Target: DUF6129 domain-containing protein from Gammaproteobacteria (possibly one domain of it), with sequence MIAQEELEQVASHVTTHGLSEQVITELKSKFPGKHFTWCMEDDIHTGKPVYQAEAFSIYVVNSKEHCSVLTNDLDSASGYVLAETVVD
Starting binder: a nanobody, numbered like the target sequentially along its chain, with sequence QVQLQESGGGLVQAGGSLRLSCAASERLDDDWYVGWFRQGPGKEREFAAAIRWIPDRTYYADSVKGRFTISRDNDKNTVYLQMNSLKPDDTAVYYCAAFESSDPSKGQDLRNYDYWGQGTQVTVSS

Computed backbone of the complex, before any changes:
Amino acid sequence: MIAQEELEQVASHVTTHGLSEQVITELKSKFPGKHFTWCMEDDIHTGKPVYQAEAFSIYVVNSKEHCSVLTNDLDSASGYVLAETVVD
Amino acid sequence: QVQLQESGGGLVQAGGSLRLSCAASERLDDDWYVGWFRQGPGKEREFAAAIRWIPDRTYYADSVKGRFTISRDNDKNTVYLQMNSLKPDDTAVYYCAAFESSDPSKGQDLRNYDYWGQGTQVTVSS
Repeated sequence: MIAQEELEQVASHVTTHGLSEQVITELKSKFPGKHFTWCMEDDIHTGKPVYQAEAFSIYVVNSKEHCSVLTNDLDSASGYVLAETVVD
Repeated sequence: QVQLQESGGGLVQAGGSLRLSCAASERLDDDWYVGWFRQGPGKEREFAAAIRWIPDRTYYADSVKGRFTISRDNDKNTVYLQMNSLKPDDTAVYYCAAFESSDPSKGQDLRNYDYWGQGTQVTVSS
């Protein structure tokens, strides 16, 4: 389960600091019950973001079984996918 | 300490298929890459394919795109490389390798990989 306030805190942190291994480590430390994955936007083949900014988008996943599946349902979500936008 | 064991190599005629397996000694979750590298006769070891555990993202060298498919079975901690339309140039020792990184740009460089299998020989006859 991801609260809307938590999603907003994650989005604000990435907006302020960008995406890097350090930022991923910081987010994992701040929200220890959640998974965080950093990828490129063209790595995402299905699903829609729950948050979209110019430099990145946020997707959420449900990892209840052996698979992580993109969802739009924050109540069932257990992790974040932070997709970096390619500007070319 | 992650241990990797390859299997499935062998001799096959050009145009044939093989499936390689890489069994990991423990579950590789989240930011793990598992990749396949190969070393042909007289050549340096080169990238062939890689997969990230979450999301399920795959990467391929240009020379194998459309012919090779990497996949995984989370229940068995196993990664597969399905090799179709094999050519004599695909003859090599194929190595499974793994490392952990949250950076999506790291999977194609063999220097980032910390754990290596012993390799399995694939020979494609003309």
Everything here about structure and binding is computed, and none of it has been measured in an assay.

## Variant 1: I54→L and S102→K

Is the pair I54→L and S102→K, made on the starting design, likely to strengthen binding?

Prediction: No, it probably weakens it, and by a wide margin, so the starting design remains the incumbent. In the incumbent, binder I54 in CDR2 rests against target S68, and binder S102 in CDR3 sits against target I24. The model finds no reliable placement for the variant, so its new contacts can't be read. One possible reason is that lysine brings a long, charged chain to a spot beside hydrophobic I24, but the two substitutions are not separated here.

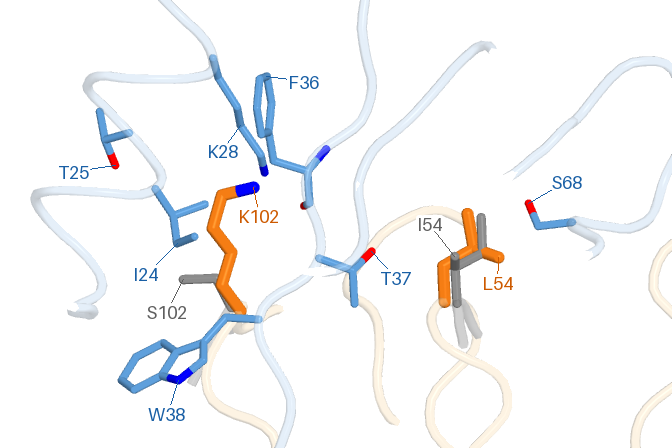
I54→L and S102→K laid onto the incumbent's pose, with the old side chains in gray, the new ones in orange and target residues I24, T25, K28, F36, T37, W38 and S68 in blue. Dashes in these pictures mark polar contacts in a single prediction; the description keeps to bonds found in a majority of the models.

## Variant 2: R52→F

Would the R52→F variant outcompete the incumbent for the target?

Prediction: No, plausibly it would lose, and the incumbent stays. R52, in CDR2, uses its side chain to hydrogen-bond to the backbone of target W38. Phenylalanine's side chain cannot form that kind of bond, which probably accounts for at least part of the loss. The model gives no trustworthy pose for the variant, so whatever F52 might touch instead is unknown.

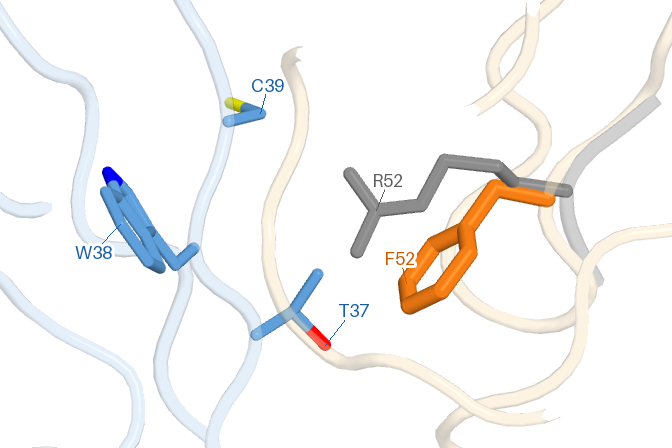
R52→F near target residues T37, W38 and C39.

## Variant 3: R52→Y, P55→V and S102→I

Does the variant with R52→Y, P55→V and S102→I still hold onto the target as well as before?

Prediction: No, it holds on far less well, and the incumbent is unchanged. Before the change, R52 hydrogen-bonds to the backbone of target W38, P55 in CDR2 only grazes target T37, and S102 lies against target I24. The variant's own pose is too uncertain to interpret. Losing the arginine may matter again, since tyrosine is polar but carries no positive charge. With three substitutions at once, though, the blame can't be assigned.

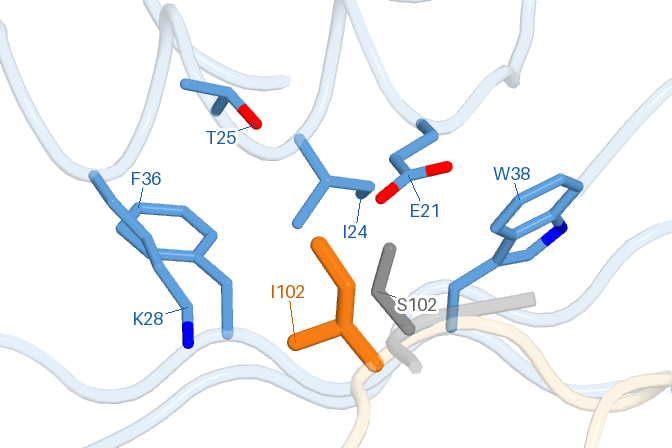
S102→I near target residues E21, I24, T25, K28, F36 and W38.

## Variant 4: P55→E and D103→A

Is the combination of P55→E and D103→A likely to strengthen binding?

Prediction: No, it probably weakens it, and the incumbent stays in place. P55 has only a glancing contact with target T37. D103, in CDR3, packs against target E21 and W38, although its negative charge sits uncomfortably close to that of E21. Alanine removes this clash of charges, but glutamate adds a new negative charge in CDR2, on a side of the interface where the target presents D43. That may be unhelpful, though the pose is unresolved and the two effects can't be told apart.

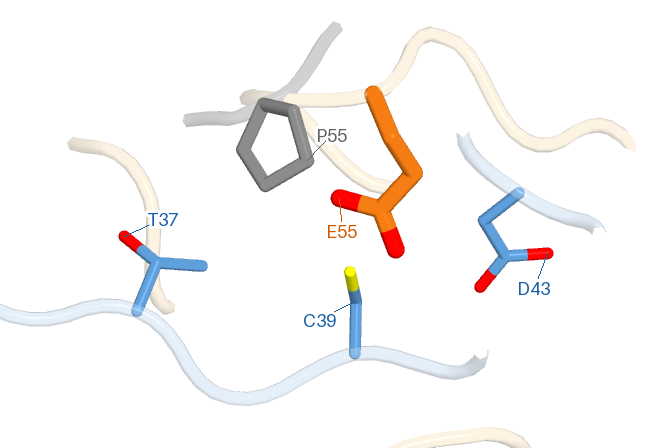
P55→E near target residues T37, C39 and D43.

## Variant 5: I54→Q

Would the I54→Q variant outcompete the incumbent for the target?

Prediction: Yes, plausibly it would, and it becomes the new incumbent. I54 packs against target S68, whereas Q54 makes only light contact with target T37, H66 and S68. The glutamine's own contacts therefore don't explain the gain. The binder also shifts in its modelled pose, and R57 in CDR2 now forms a salt bridge with target D42. That attraction between opposite charges is a likelier source of the improvement.

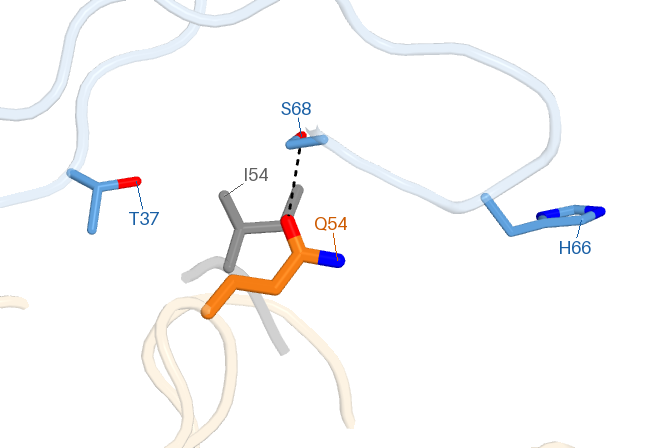
I54→Q near target residues T37, H66 and S68.

## Variant 6: S102→D

Does the S102→D variant still hold onto the target as well as before?

Prediction: No, it holds on much less well, so the incumbent keeps its place. S102 is a small, neutral residue in CDR3 that packs against target I24. Aspartate is larger and charged, a poor match for a hydrophobic neighbor, and this probably contributes to the loss. No dependable pose emerges for the variant, but because this is the only substitution, the drop belongs to position 102.

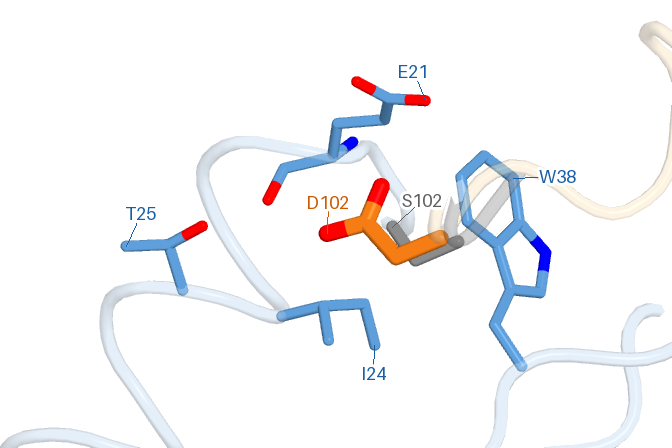
S102→D laid onto the incumbent's pose, near target residues E21, I24, T25 and W38.

## Variant 7: Q54→R and P104→W

Is the pair Q54→R and P104→W likely to strengthen binding?

Prediction: No, it probably weakens it severely, and the incumbent stands. Q54 touches target T37, H66 and S68 only lightly, while P104 in CDR3 packs against target W38, C39 and M40. Tryptophan is far bulkier than proline and may not fit where proline lies close to the target. That remains a guess, because the model doesn't settle on a pose and the arginine arrives at the same time.

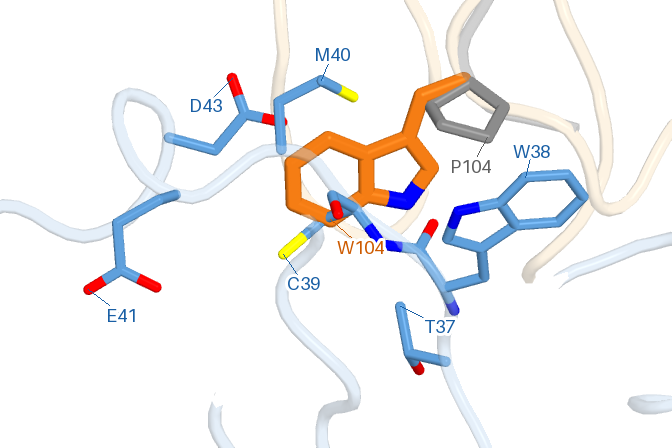
P104→W laid onto the incumbent's pose, near target residues T37, W38, C39, M40, E41 and D43.

## Variant 8: P55→F and D103→S

Would the variant with P55→F and D103→S outcompete the incumbent for the target?

Prediction: Yes, plausibly it would, and both substitutions are carried forward. In the incumbent, P55 packs against target C39. F55 keeps that contact and extends to target D43, I44, L70 and V81. S103 still packs against W38, without the negative charge that D103 held near E21. The pose shifts as well: D30 in CDR1 trades its contacts with target H35 for hydrogen bonds and packing at S68, and D31 gives up its salt bridge with K28. A large aromatic side chain suits the hydrophobic I44, L70 and V81, which probably helps, but the share due to each substitution is unknown.

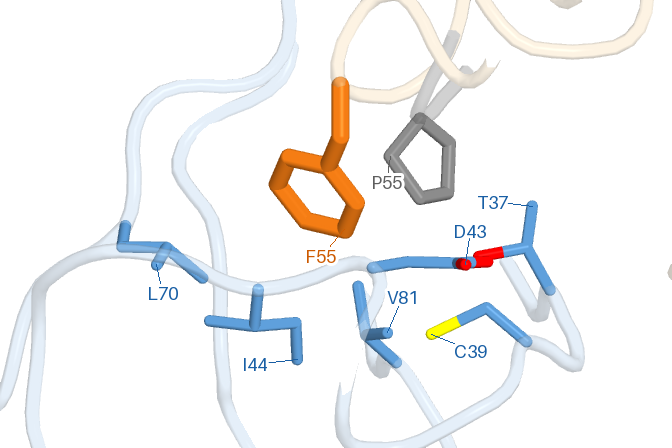
P55→F near target residues T37, C39, D43, I44, L70 and V81.

## Variant 9: D30→N

Does the D30→N variant still hold onto the target as well as before?

Prediction: Yes, just as well, but no better, so the incumbent is kept and D30 stays. D30 hydrogen-bonds to target S68 through both its side chain and its backbone, and also packs against it. N30 keeps a hydrogen bond to S68 but loses the rest. Nearby, D31 now packs against target T37 while Q54 stops doing so. Asparagine is similar in size to aspartate and still polar, which may be why so little changes overall.

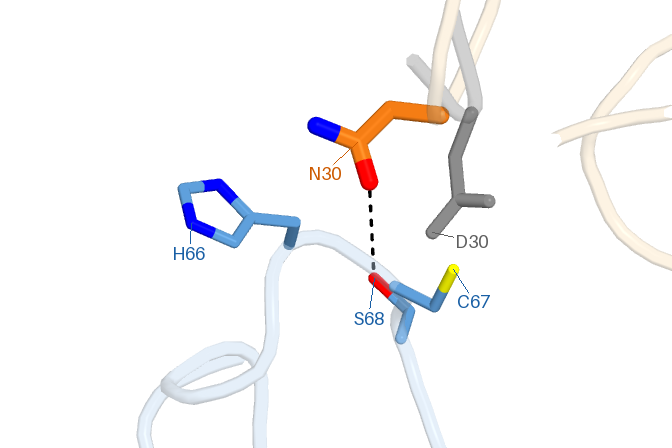
D30→N near target residues H66, C67 and S68.

## Variant 10: F55→M

Is F55→M likely to strengthen binding?

Prediction: No, it probably weakens it by a large margin, and the incumbent keeps F55. The phenylalanine packs against target C39, D43, I44, L70 and V81, whereas M55 reaches only L70 and V81. R57 also loses its salt bridge with D42, and D30 loses part of its hold on S68. New polar contacts, from D31 to K28 and from S103 to E21, evidently don't compensate. Methionine is hydrophobic too, so the broad aromatic ring seems to matter here, not just its greasiness.

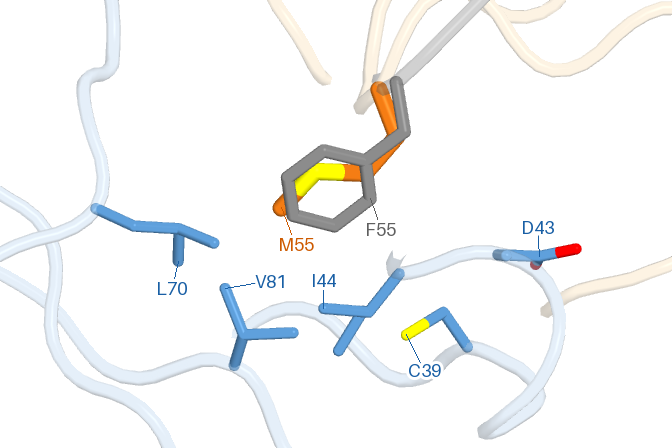
F55→M near target residues C39, D43, I44, L70 and V81.

## Variant 11: W53→G

Would the W53→G variant outcompete the incumbent for the target?

Prediction: Yes, plausibly it would, and G53 joins the incumbent. Position 53 is in CDR2, yet neither the tryptophan nor the glycine makes a lasting contact with the target. The only recorded change at the interface is a small loss, as D30 no longer packs against target S68. The contacts don't explain the gain. What the result does suggest is that the large side chain at 53 isn't needed.

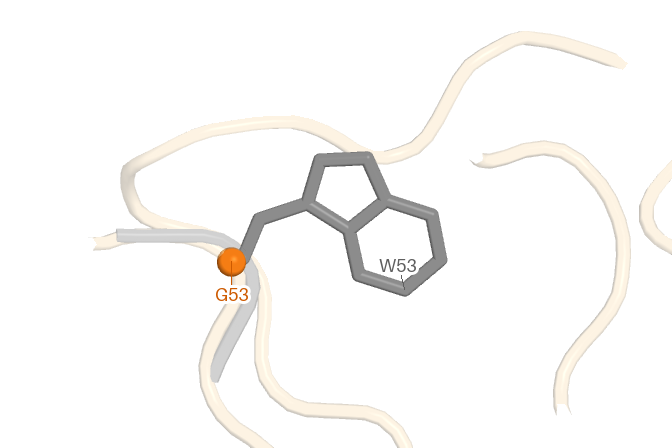
W53→G, with no target residue close enough to be drawn.

## Variant 12: F55→V, R57→S and S103→E

Does the variant with F55→V, R57→S and S103→E still hold onto the target as well as before?

Prediction: No, it holds on far less well, and the incumbent stays. V55 packs only against target I44 and V81, a much smaller footprint than F55 has. S57 keeps packing and a hydrogen bond at target D43, but the salt bridges of R57 with D42 and D43 are gone. E103 still packs against W38 while placing a negative charge near E21. The pose shifts, and hydrogen bonds gained by D30 and Q54, with a D31 salt bridge to K28, don't offset the damage. Replacing the positive arginine beside two acids is a plausible cause, but any of the three substitutions could contribute.

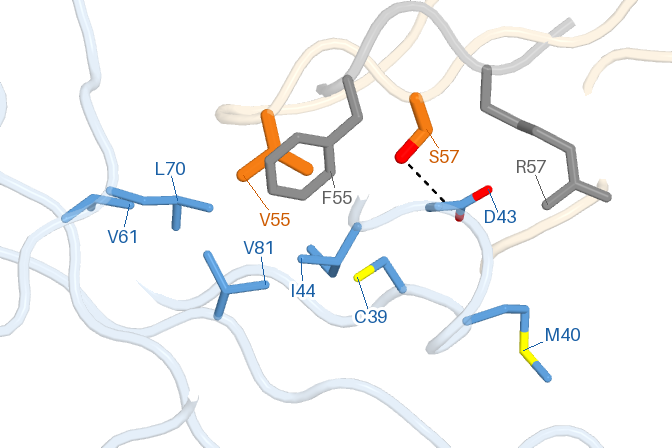
F55→V and R57→S near target residues C39, M40, D43, I44, V61, L70 and V81.

## Variant 13: D30→A, D31→N and Q54→A

Is the combination of D30→A, D31→N and Q54→A likely to strengthen binding?

Prediction: Yes, likely, and all three substitutions enter the incumbent. A30 gives up the hydrogen bond to target S68 and merely brushes H66 and S68. A54 likewise makes less contact with T37 than Q54 did. N31, in CDR1, keeps the hydrogen bond to T37 that D31 had and adds one to the backbone of target F36, while neighboring D29 gains a hydrogen bond to H35. The polar, uncharged asparagine seems well suited to this spot, but the three changes are not tested apart.

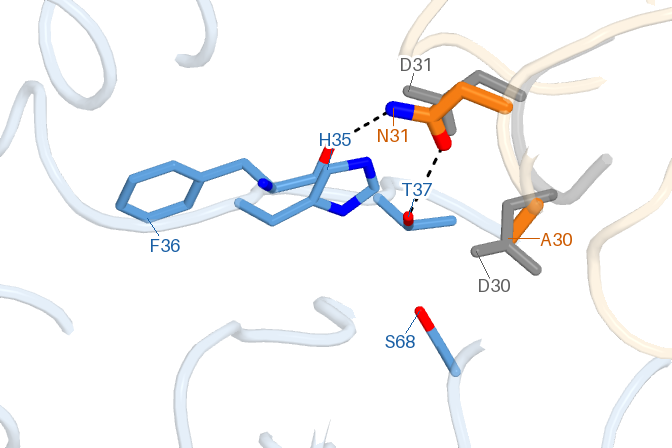
D31→N and D30→A near target residues H35, F36, T37 and S68.

## Variant 14: R52→L

Would the R52→L variant outcompete the incumbent for the target?

Prediction: No, plausibly it would lose heavily, and R52 is retained. The arginine hydrogen-bonds to the backbone of target W38, while L52 makes no steady contact at all. The pose also shifts, costing the D29 bond to H35, the F55 packing on D43 and the R57 salt bridge with D42. Minor gains around H35, T37 and S68 don't make up for this. Leucine's side chain can't hydrogen-bond, which probably starts the trouble.

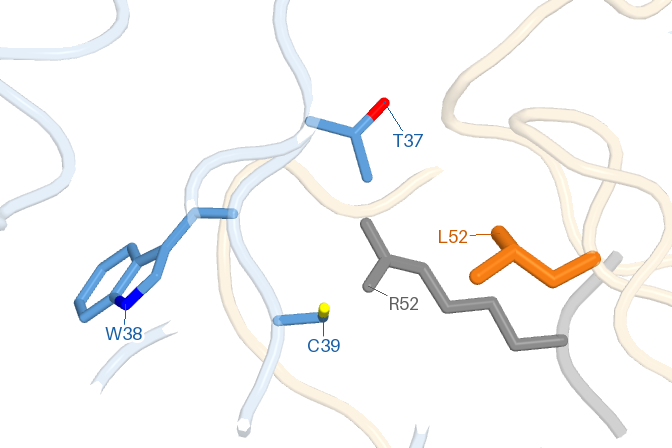
R52→L near target residues T37, W38 and C39.

## Variant 15: S102→Y and P104→V

Does the variant with S102→Y and P104→V still hold onto the target as well as before?

Prediction: No, it holds on far less well, and the incumbent is unchanged. S102 is now a busy residue: it hydrogen-bonds to target K28 and to the backbone of F36, and its own backbone pairs with that of W38. P104 packs against W38, C39 and M40. Tyrosine is much larger than serine and may not fit such a close arrangement. The variant's pose is unclear, and the valine may share the blame.

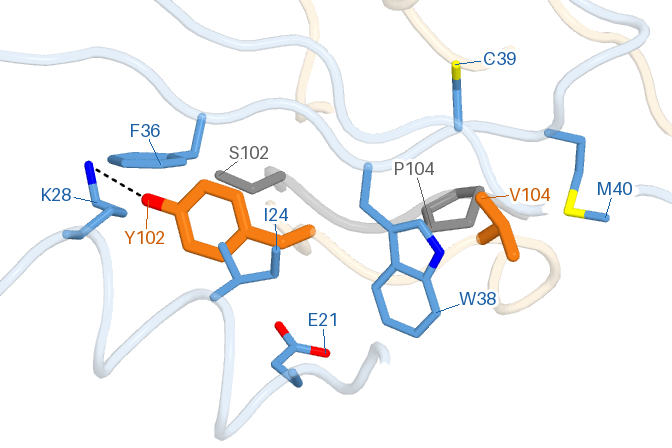
S102→Y and P104→V near target residues E21, I24, K28, F36, W38, C39 and M40.

## Variant 16: N31→L, P104→M and K106→H

Is the combination of N31→L, P104→M and K106→H likely to strengthen binding?

Prediction: No, it probably weakens it greatly, and the incumbent stands. N31 hydrogen-bonds to target T37 and the backbone of F36, P104 packs against W38, C39 and M40, and K106 in CDR3 forms a salt bridge with target E21. Leucine can't replace the hydrogen bonds of N31, a likely part of the loss. The new pose can't be trusted, and the separate effects remain unknown.

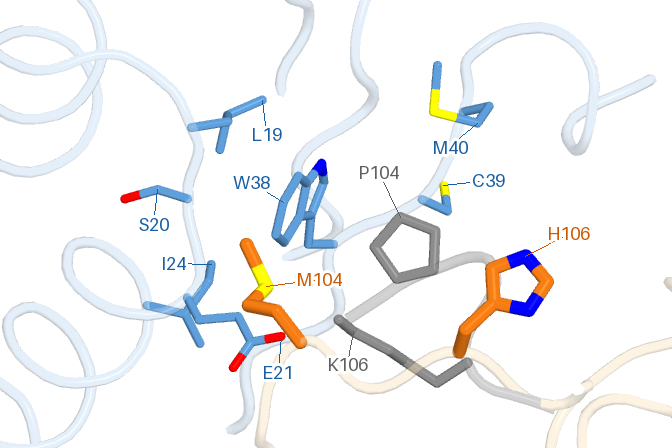
P104→M and K106→H laid onto the incumbent's pose, near target residues L19, S20, E21, I24, W38, C39 and M40.

## Which design comes out on top?

Prediction: The best is the variant that brought in A30, N31 and A54, which also carries G53, F55 and S103 from earlier rounds. It is predicted to bind far better than the starting design, and its modelled interface is confident.

Final binder sequence: QVQLQESGGGLVQAGGSLRLSCAASERLDANWYVGWFRQGPGKEREFAAAIRGAFDRTYYADSVKGRFTISRDNDKNTVYLQMNSLKPDDTAVYYCAAFESSSPSKGQDLRNYDYWGQGTQVTVSS

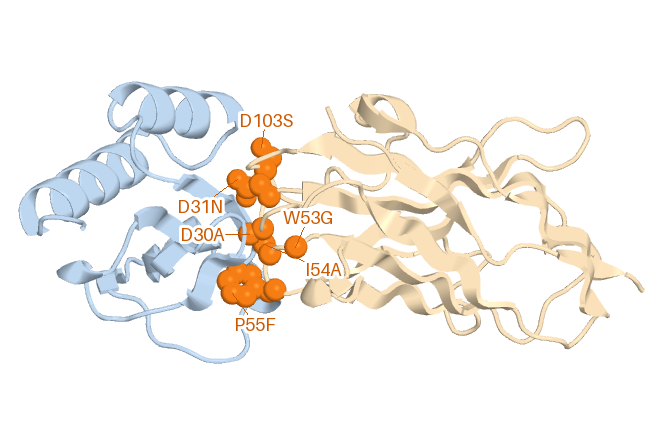
The whole final complex, with the target in pale blue, the binder in pale orange and the side chains that differ from the start shown as orange spheres.

## What does this target want from a binder?

Prediction: The predictions favor a CDR2 with arginine at 52, where phenylalanine and leucine each lose on their own, and a large aromatic at 55 to cover C39, I44, L70 and V81. Methionine alone is much worse at 55, and valine or glutamate appears there only in losing combinations. Arginine at 57 faces the acidic D42 and D43, so a positive charge looks valuable, though its replacement is tested only alongside other changes.

In CDR3, position 102 favors a small, neutral serine. Aspartate fails there alone, and lysine, isoleucine and tyrosine fail in company. Proline at 104 lies against W38, C39 and M40, and every variant that replaces it loses, always with other changes present. Lysine at 106 pairs with E21, so acidic residues nearby are best avoided. Serine at 103 fits that picture, but its benefit is never isolated.

In CDR1, a polar, uncharged asparagine at 31 looks favorable, while position 30 tolerates change. Positions 53 and 54 don't need bulk: glycine serves at 53, and glutamine improves on isoleucine at 54, where alanine later appears in a winning combination.